# Shaping a nanobody against an actinomycete cupin

This site on a cupin from Actinomycetes poses a mixed chemical problem. Exposed aromatic rings, arginines and a loop bearing acidic side chains lie close together, so a binder must cover nonpolar surface while accommodating both kinds of charge.

Target sequence: MSTQKQPTTATVKGPEEWFTGDAYFNAYYTGRAPSRVRLNLVRFTPGAHTAWHRHAVGQILHVTEGRGYVQSLGEDLVELHPGDTVYTPAGEWHWHGATADNFMCHLALWEAPTNSGDPETEWGDKLTDGQYPTDTTHTTS

Starting nanobody: QVQLQESGGGLVQAGGSLRLSCAVSGIDIEDASLYWYRQAPGKQRELVAIIDDFDDISYADSAKGRFTISRDNTKNTVYLQMDNLKPEDTAVYYCNAQENFFSYWGQGTQVTVSS

Structure prediction before any mutation:
């Protein structure tokens, strides 16, 4: 058979080990061979964000609602708006989440690596003081 | 709650063998990518072996040919068979399971290889 509607999955809260504030996700699709895709909806409450992390084959974020941030280690902060698509490269440490005053929702897409010596996802430390922008006024407004 | 519990560590002579187990509850390991890591005193934690949810297996160069990762989905348990152990294999060994955004760690089990 060809086309199949995927079952609805329950919403699961992101673990406190890897998320600051409240974040929620739904698994939309987990690939079966030959597909290796992971597709999720992620919803961050205002101020909520991930710890530093990286993916062996990179990660795509596609923003559906709200306003958020993404930042690679050692790079400038990038603000996210609905319709934006961002790719964080393979092995690159980054974090992402909502702005202090808005929800942020995005699709997350990444892949299980094939015959890689690297883990699919590696989690690092939570953000420390000063790494997350707490000012709700934008620098360009 | 997801829990991972390692066992099977201990003291062994060089050239010997140990089998580590990691009992998992709260998720089905069939749907997870499973990892063994180790951390020797004063060193960074390093990846040792992978078995993913496609049954693709990978090893660190230091483990190839001596270590074997496997799993038993009916017992929800992942294993690391360690053969021809060397003193440099002395470390705390951790299992890790990844399912979607979640990454879960065990508490670790000590492996000590004496000369």
């Amino acid at each position: 058979m060809s086309t199949q509607k995927q079952p609805t999955t329950a919403t699961v809260k992101g673990p406190e080990e890897w998320f600051t504030g409240d974040a929620y996700f739904n698994a939309y699709y987990t690939g079966r061979a030959p597909s290796r895709v992971r597709l999720n909806l992620v919803r961050f409450t205002p101020g909520a964000h991930t710890a530093w992390h990286r993916h062996a084959v990179g990660q795509i974020l596609h923003v559906t609602e709200g306003r958020g941030y993404v930042q690679s280690l050692g790079e400038d902060l990038v603000e996210l708006h609905p319709g934006d698509t961002v790719y964080t490269p393979a092995g690159e440490w980054h974090w992402h989440g909502a702005t202090a005053d808005n929800f942020m929702c995005h699709l997350a897409l990444w892949e299980a690596p094939t015959n890689s010596g690297d883990p699919e996802t590696e989690w690092g430390d939570k953000l420390t003081d000063g790494q997350y922008p707490t000012d709700t006024t934008h620098t360009t407004s | 709650q997801v829990q991972l519990q390692e066992s099977g560590g201990g003291l062994v002579q060089a050239g010997g063998s140990l089998r580590l187990s990691c009992a998992v509850s709260g998720i089905d390991i069939e749907d997870a990518s499973l990892y063994w890591y180790r951390q020797a005193p004063g060193k960074q934690r390093e990846l040792v072996a992978i078995i993913d949810d496609f049954d693709d297996i990978s090893y660190a160069d230091s483990a190839k040919g001596r270590f074997t990762i496997s799993r038993d989905n009916t017992k929800n348990t992942v294993y690391l068979q360690m053969d021809n152990l060397k003193p440099e294999d002395t470390a705390v060994y951790y299992c890790n399971a990844q399912e979607n955004f979640f990454s879960y760690w065990g508490q670790g089990t000590q492996v000590t290889v004496s000369s």

All structures and binding outcomes here come from computer prediction, not experiment. Numbering runs sequentially along each chain rather than following an antibody scheme. Substitutions are always in the binder, and the partners they contact belong to the target. Each candidate is made from, and compared with, the baseline, the best design so far.

## 1. Ile50Leu/Asp53Glu/Ser58Lys/Phe102Arg

In CDR2, Ile50 rests on target Gly117 and Asp118, Asp53 pairs with Arg38, and Ser58 hydrogen-bonds to the Ser116 backbone. In CDR3, Phe102 covers Val12 through Pro15 and Phe25.

The candidate comes out behind in the prediction, without a reliable pose. Putting a charge on Phe102's largely nonpolar patch may be costly, though any of the four changes could contribute.

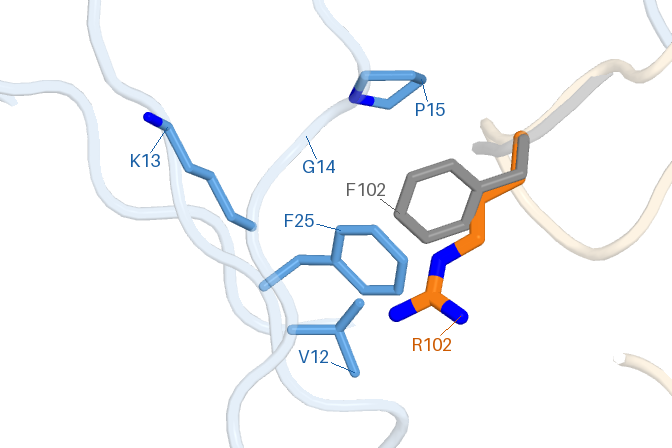
Phe102Arg laid onto the earlier pose near target Val12, Pro15 and Phe25, with the old side chain gray, the new one orange and target residues blue. Here and below, any dashes link polar atoms that lie close in one sampled model; the text follows the consensus of the predictions, so the two can differ.

## 2. Ser58Asp

Ser58 hydrogen-bonds to the backbone of target Ser116.

The prediction is about level, and the baseline stays. Asp58 only grazes Thr114 and Asn115. The binder shifts, losing contacts from Tyr35 and Ile50 while Gln98 and Ser103 gain bonds to target Thr121, perhaps an even trade.

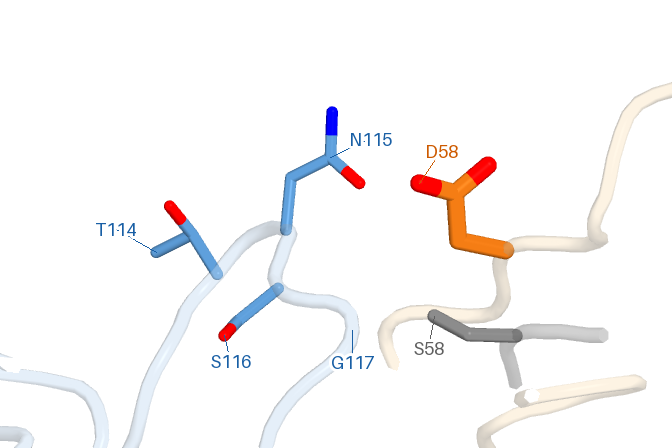
Ser58Asp beside target Thr114, Asn115 and Ser116.

## 3. Ile50Asn

Ile50 lies against target Gly117 and Asp118.

This one falls behind, and no dependable pose emerges. The starting arrangement seems to need isoleucine's nonpolar bulk or shape, which a polar amide cannot supply.

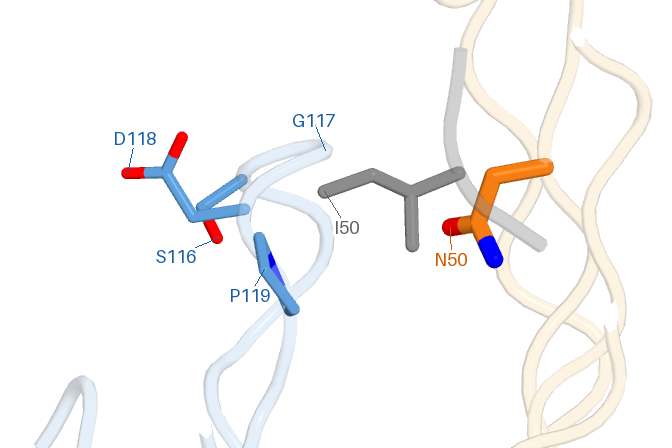
Ile50Asn near target Gly117 and Asp118.

## 4. Tyr35Asp/Ile50Val/Asn100Lys/Ser103Ala

Tyr35, in CDR1, touches target Pro119 and bonds to the Glu120 backbone. Ile50 meets the same loop, Asn100 bonds to Asn40, and Ser103 touches Trp18.

The prediction puts this candidate behind, with its placement uncertain. An aspartate facing the acidic loop is one plausible cause among several.

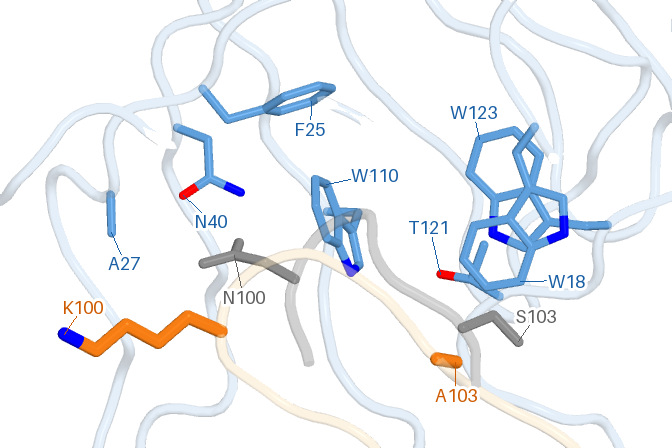
Asn100Lys and Ser103Ala near target Trp18, Phe25 and Asn40.

## 5. Glu30Ser/Phe54Tyr/Asn100Val/Phe101Ser

Glu30 has no lasting partner, while Phe54 lies across target residues including Arg32 and Arg36. Asn100 bonds to Asn40, and Phe101 sits among Phe25, Asn40, Val42, Trp110 and Trp123.

The candidate comes out ahead and becomes the baseline. In a shifted pose, Val100 covers Phe25, while Ser101 takes over the Asn40 bond and keeps a backbone bond to Trp123. Tyr54 bonds to the Thr30 backbone, and Ser30 remains free. The two CDR3 positions roughly exchange polar and nonpolar roles, which may fit the surface better, although no change is tested alone.

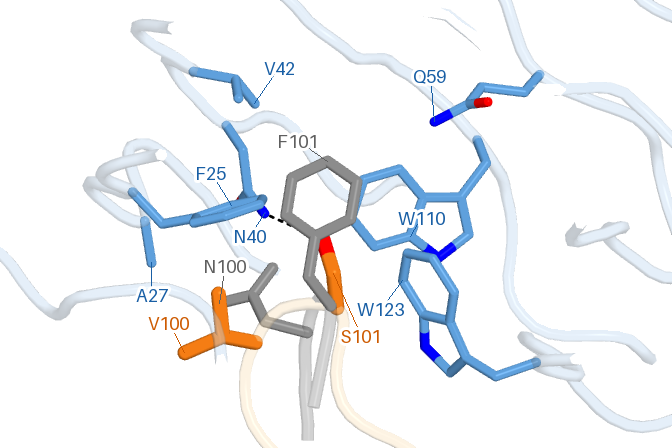
Phe101Ser and Asn100Val among target Phe25, Asn40, Trp110 and Trp123.

## 6. Glu99Tyr

Glu99, in CDR3, makes no steady contact with the target.

Tyrosine comes out ahead in the prediction and is kept. It only brushes Val12, so contacts explain little. Removing a charge beside a nonpolar patch may help.

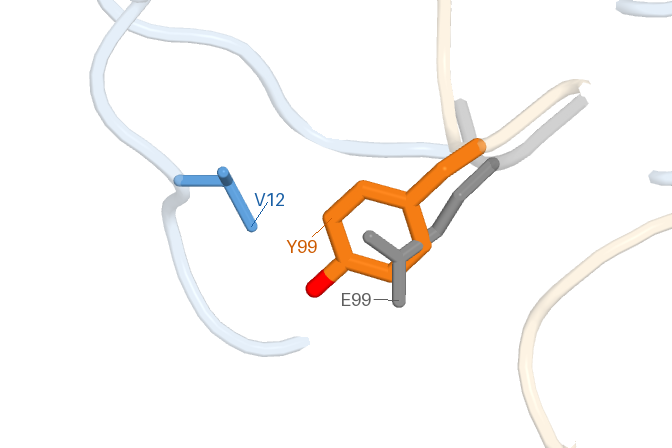
Glu99Tyr beside target Val12.

## 7. Asp53Ile/Ile57Thr

Asp53 now just skims target Thr30, and Ile57 has no regular partner.

The pair moves ahead, and both carry forward. Ile53 settles against Thr30, while Thr57 makes no contact. The likelier contributor is Ile53, since threonine's methyl group suits a hydrocarbon neighbor.

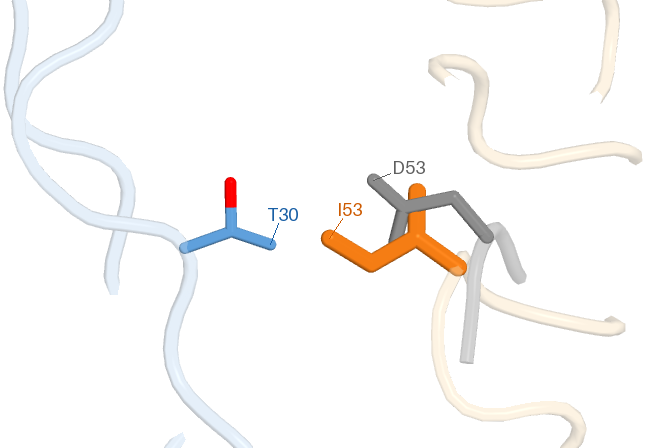
Asp53Ile beside target Thr30.

## 8. Ser33Asp/Ser103Gly

Ser33, in CDR1, hydrogen-bonds to target Arg38. Ser103 rests on Thr121 and bonds to its backbone.

This candidate comes out behind. Asp33 forms a salt bridge with Arg38 but also approaches the negative Glu120, and Gly103 gives up the Thr121 bond. Repulsion, the missing bond or both may outweigh the new ion pair.

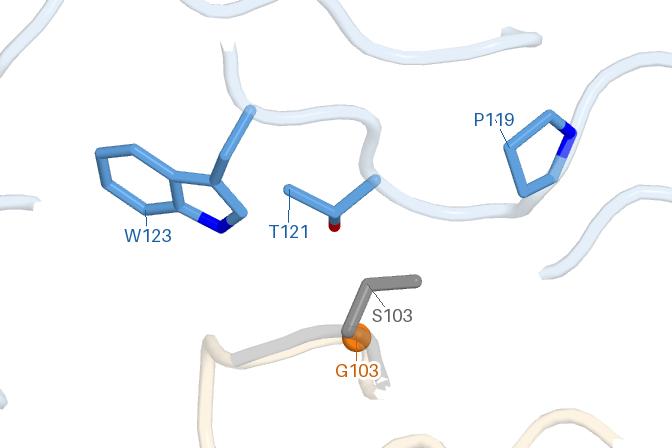
Ser103Gly near target Pro119, Thr121 and Trp123.

## 9. Asn96Asp

Asn96, at the base of CDR3, makes glancing contact with target Pro119.

The prediction places aspartate behind. Its contact is equally faint, so the likely cause is negative charge near the loop carrying target Asp118 and Glu120.

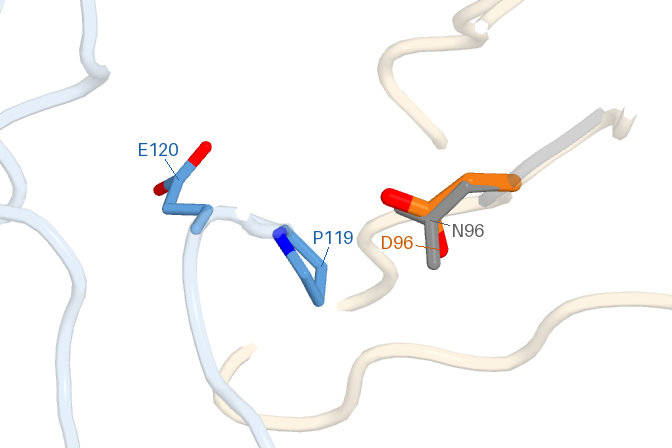
Asn96Asp near target Pro119 and Glu120.

## 10. Gln98Met/Tyr99Phe/Ser101Gly/Ser103Asp

Gln98 and Ser103 hydrogen-bond to target Thr121, Tyr99 now rests on Val12, and Ser101 bonds to Asn40 and Trp123.

The candidate lands far behind. Phe99 keeps its contact, but Met98 loses the Thr121 bonds and Gly101 loses those to Asn40 and Trp123. Asp103 still bonds to Thr121 but brings charge to the acidic loop. These costs probably accumulate.

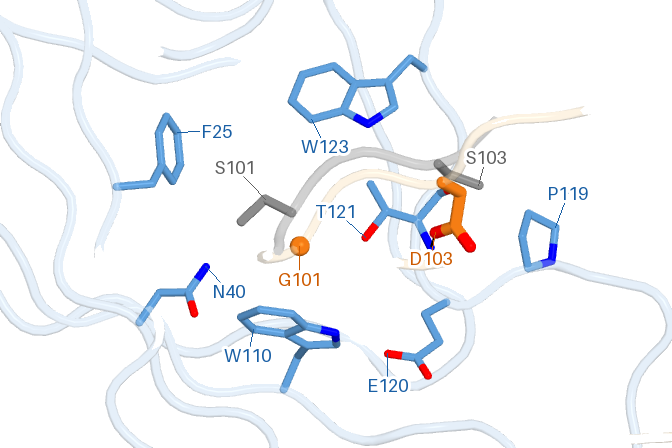
Ser103Asp and Ser101Gly near target Asn40, Glu120, Thr121 and Trp123.

## 11. Tyr54His/Ser101Gly

Tyr54 lies against target Thr30 and Arg32, bonding to the Thr30 backbone. Ser101 touches Phe25 and bonds to Asn40 and Trp123.

The result is roughly a tie, leaving the baseline unchanged. His54 preserves tyrosine's contacts and adds a bond to Arg32. Gly101 keeps the Trp123 backbone bond, and the Val100 backbone picks up Asn40. Glycine at 101 is thus unlikely to explain candidate 10 by itself.

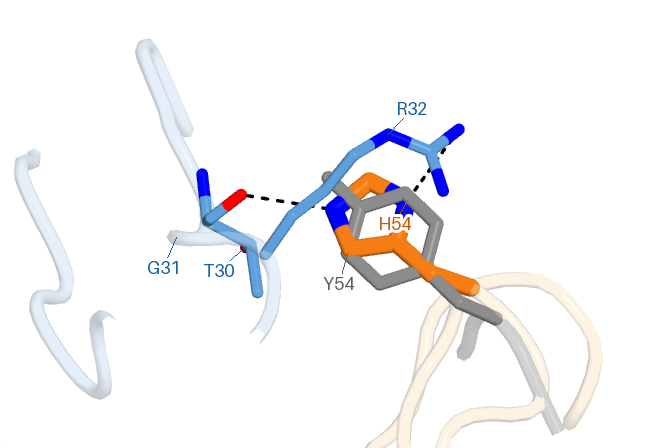
Tyr54His beside target Thr30, Gly31 and Arg32.

## 12. Asp28Ala/Ile29Val/Ser33Ile/Asp55Gly

Of these CDR1 and CDR2 residues, only Ser33 has a steady partner, hydrogen-bonding to target Arg38.

The set comes out ahead and forms the new baseline. Ile33 lies against Arg38, whose long side chain offers nonpolar surface, and the other three remain out of contact. That packing may help, as may shedding two negative charges.

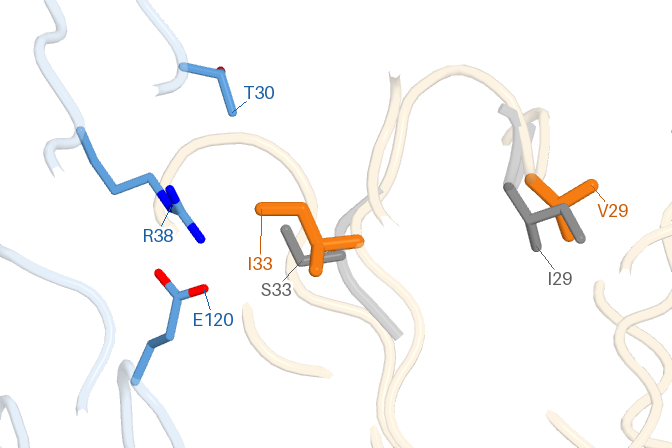
Ser33Ile and Ile29Val near target Thr30, Arg38 and Glu120.

## 13. Ser101Met/Phe102Ile

Ser101 bonds to target Asn40 and Trp123. Phe102 spans Gly14, Pro15, Trp18, Phe19 and Phe25.

In the prediction this pair slips behind. Met101 reaches Ala108 and Trp110 but forfeits the Asn40 bond, while Ile102 gains Trp123 and loses Gly14 and Phe25. A flat ring may suit this aromatic patch better than a branched chain, or methionine may crowd its site.

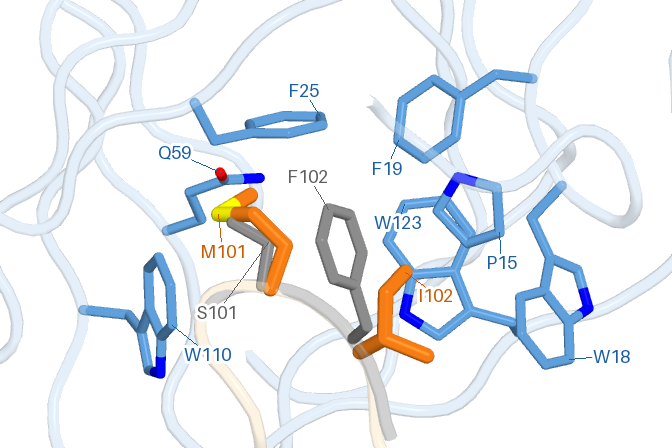
Phe102Ile and Ser101Met among target Trp18, Phe19, Phe25 and Trp110.

## 14. Tyr35Arg/Ile53Leu/Phe102Tyr/Tyr104Leu

Tyr35 bonds to target Glu120, Ile53 touches Thr30, Phe102 fills the aromatic patch, and Tyr104 leans on Trp18.

The candidate comes out far behind, with no trustworthy pose. Arginine might look like a natural partner for Glu120, but four established contacts change together, and the cause cannot be singled out.

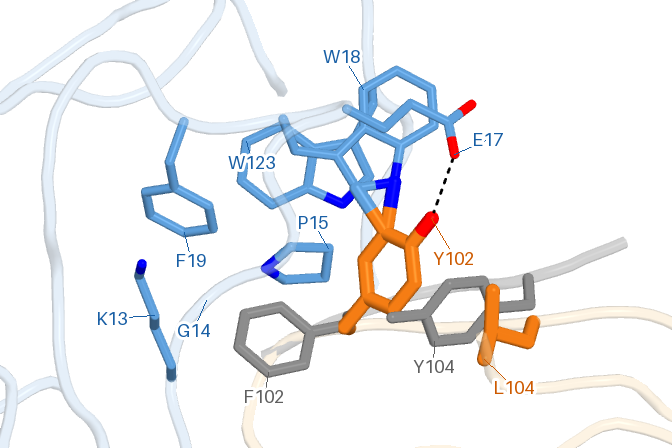
Phe102Tyr and Tyr104Leu near target Pro15, Trp18 and Phe19.

## 15. Asp56Lys/Tyr104Phe

Asp56, in CDR2, forms a salt bridge with target Arg32, and Tyr104 contacts Trp18.

The prediction leaves this pair far behind. Phe104 still meets Trp18, whereas Lys56 loses the salt bridge and rests on Ala33. Charge reversal near the arginine is the stronger suspect, though the missing hydroxyl could matter.

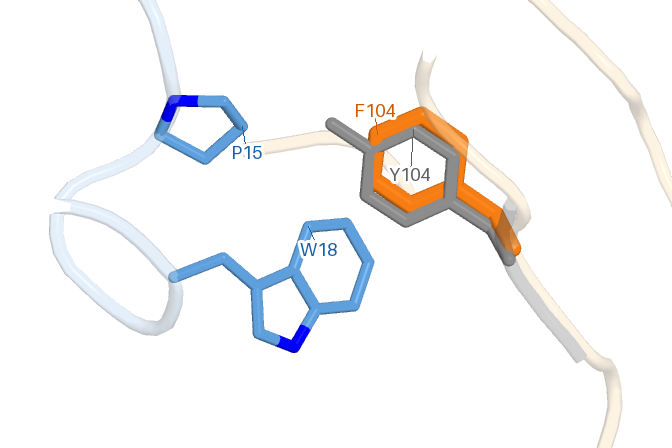
Tyr104Phe beside target Pro15 and Trp18.

## 16. Val100Ile

Val100 sits against target Phe25.

Isoleucine comes out about even, so valine stays. The longer side chain also reaches Val12, but Ser101 loses its bond to target Asn40 and Tyr54 its packing on Thr30, possibly cancelling the gain.

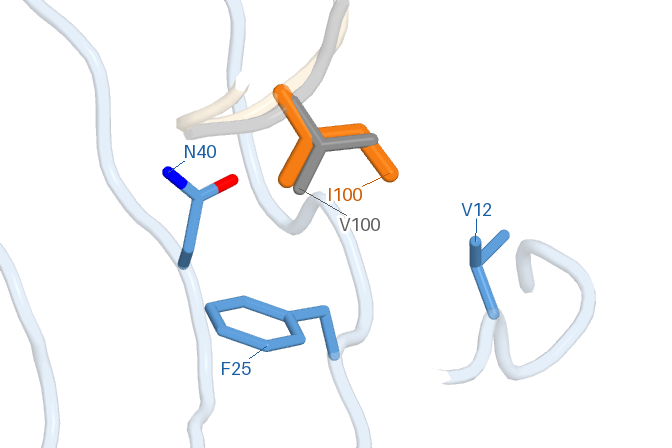
Val100Ile among target Val12, Phe25 and Asn40.

## 17. Ile33Ala/Tyr99Val/Val100Leu/Ser103Arg

Ile33 touches target Arg38, Tyr99 touches Val12, Val100 covers Phe25, and Ser103 bonds to Thr121.

This candidate comes out far behind. Leu100 gains neighbors, but Ala33 and Val99 lose their partners, and Arg103 only skims the acidic loop, without the Thr121 bond. Tyr35 also releases target Glu120. The scattered losses probably outweigh the extra packing.

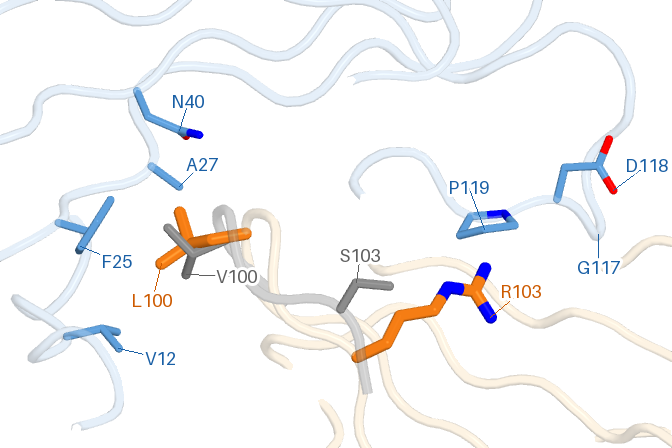
Val100Leu and Ser103Arg near target Val12, Phe25, Asp118 and Pro119.

## The resulting design

Candidate 12 is the best overall, combining the substitutions from candidates 5, 6, 7 and 12. It comes out far ahead of the start in the prediction, with a confidently modelled interface.

Final nanobody: QVQLQESGGGLVQAGGSLRLSCAVSGIAVSDAILYWYRQAPGKQRELVAIIDIYGDTSYADSAKGRFTISRDNTKNTVYLQMDNLKPEDTAVYYCNAQYVSFSYWGQGTQVTVSS

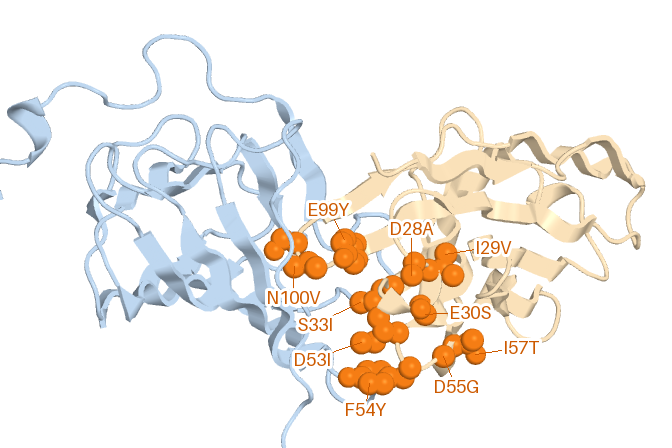
The final complex, with the target pale blue, the binder pale orange and side chains that differ from the start shown as orange spheres.

## What this target wants

The predictions favor a CDR3 that alternates packing with neutral hydrogen bonding. Phe102 and Tyr104 supply rings for the patch around target Trp18, Tyr99 meets Val12, and valine or isoleucine at 100 covers Phe25. Gln98 and Ser103 bond to target Thr121. Position 101 appears best kept small, with its backbone bonded to Trp123.

Around that core, the predictions favor nonpolar side chains at 33 and 53 against target Arg38 and Thr30, tyrosine or possibly histidine at 54, and aspartate at 56 opposite Arg32. Tyr35 bonds to target Glu120, and framework residues Tyr37, Arg45 and Trp105 hold the same loop.

They disfavor added negative charge near that loop, most clearly at binder position 96, and asparagine at 50 in the starting pose. Replacing Phe102 or Ser103, or reversing the charge at 56, also looks risky, though that evidence comes only from combined substitutions.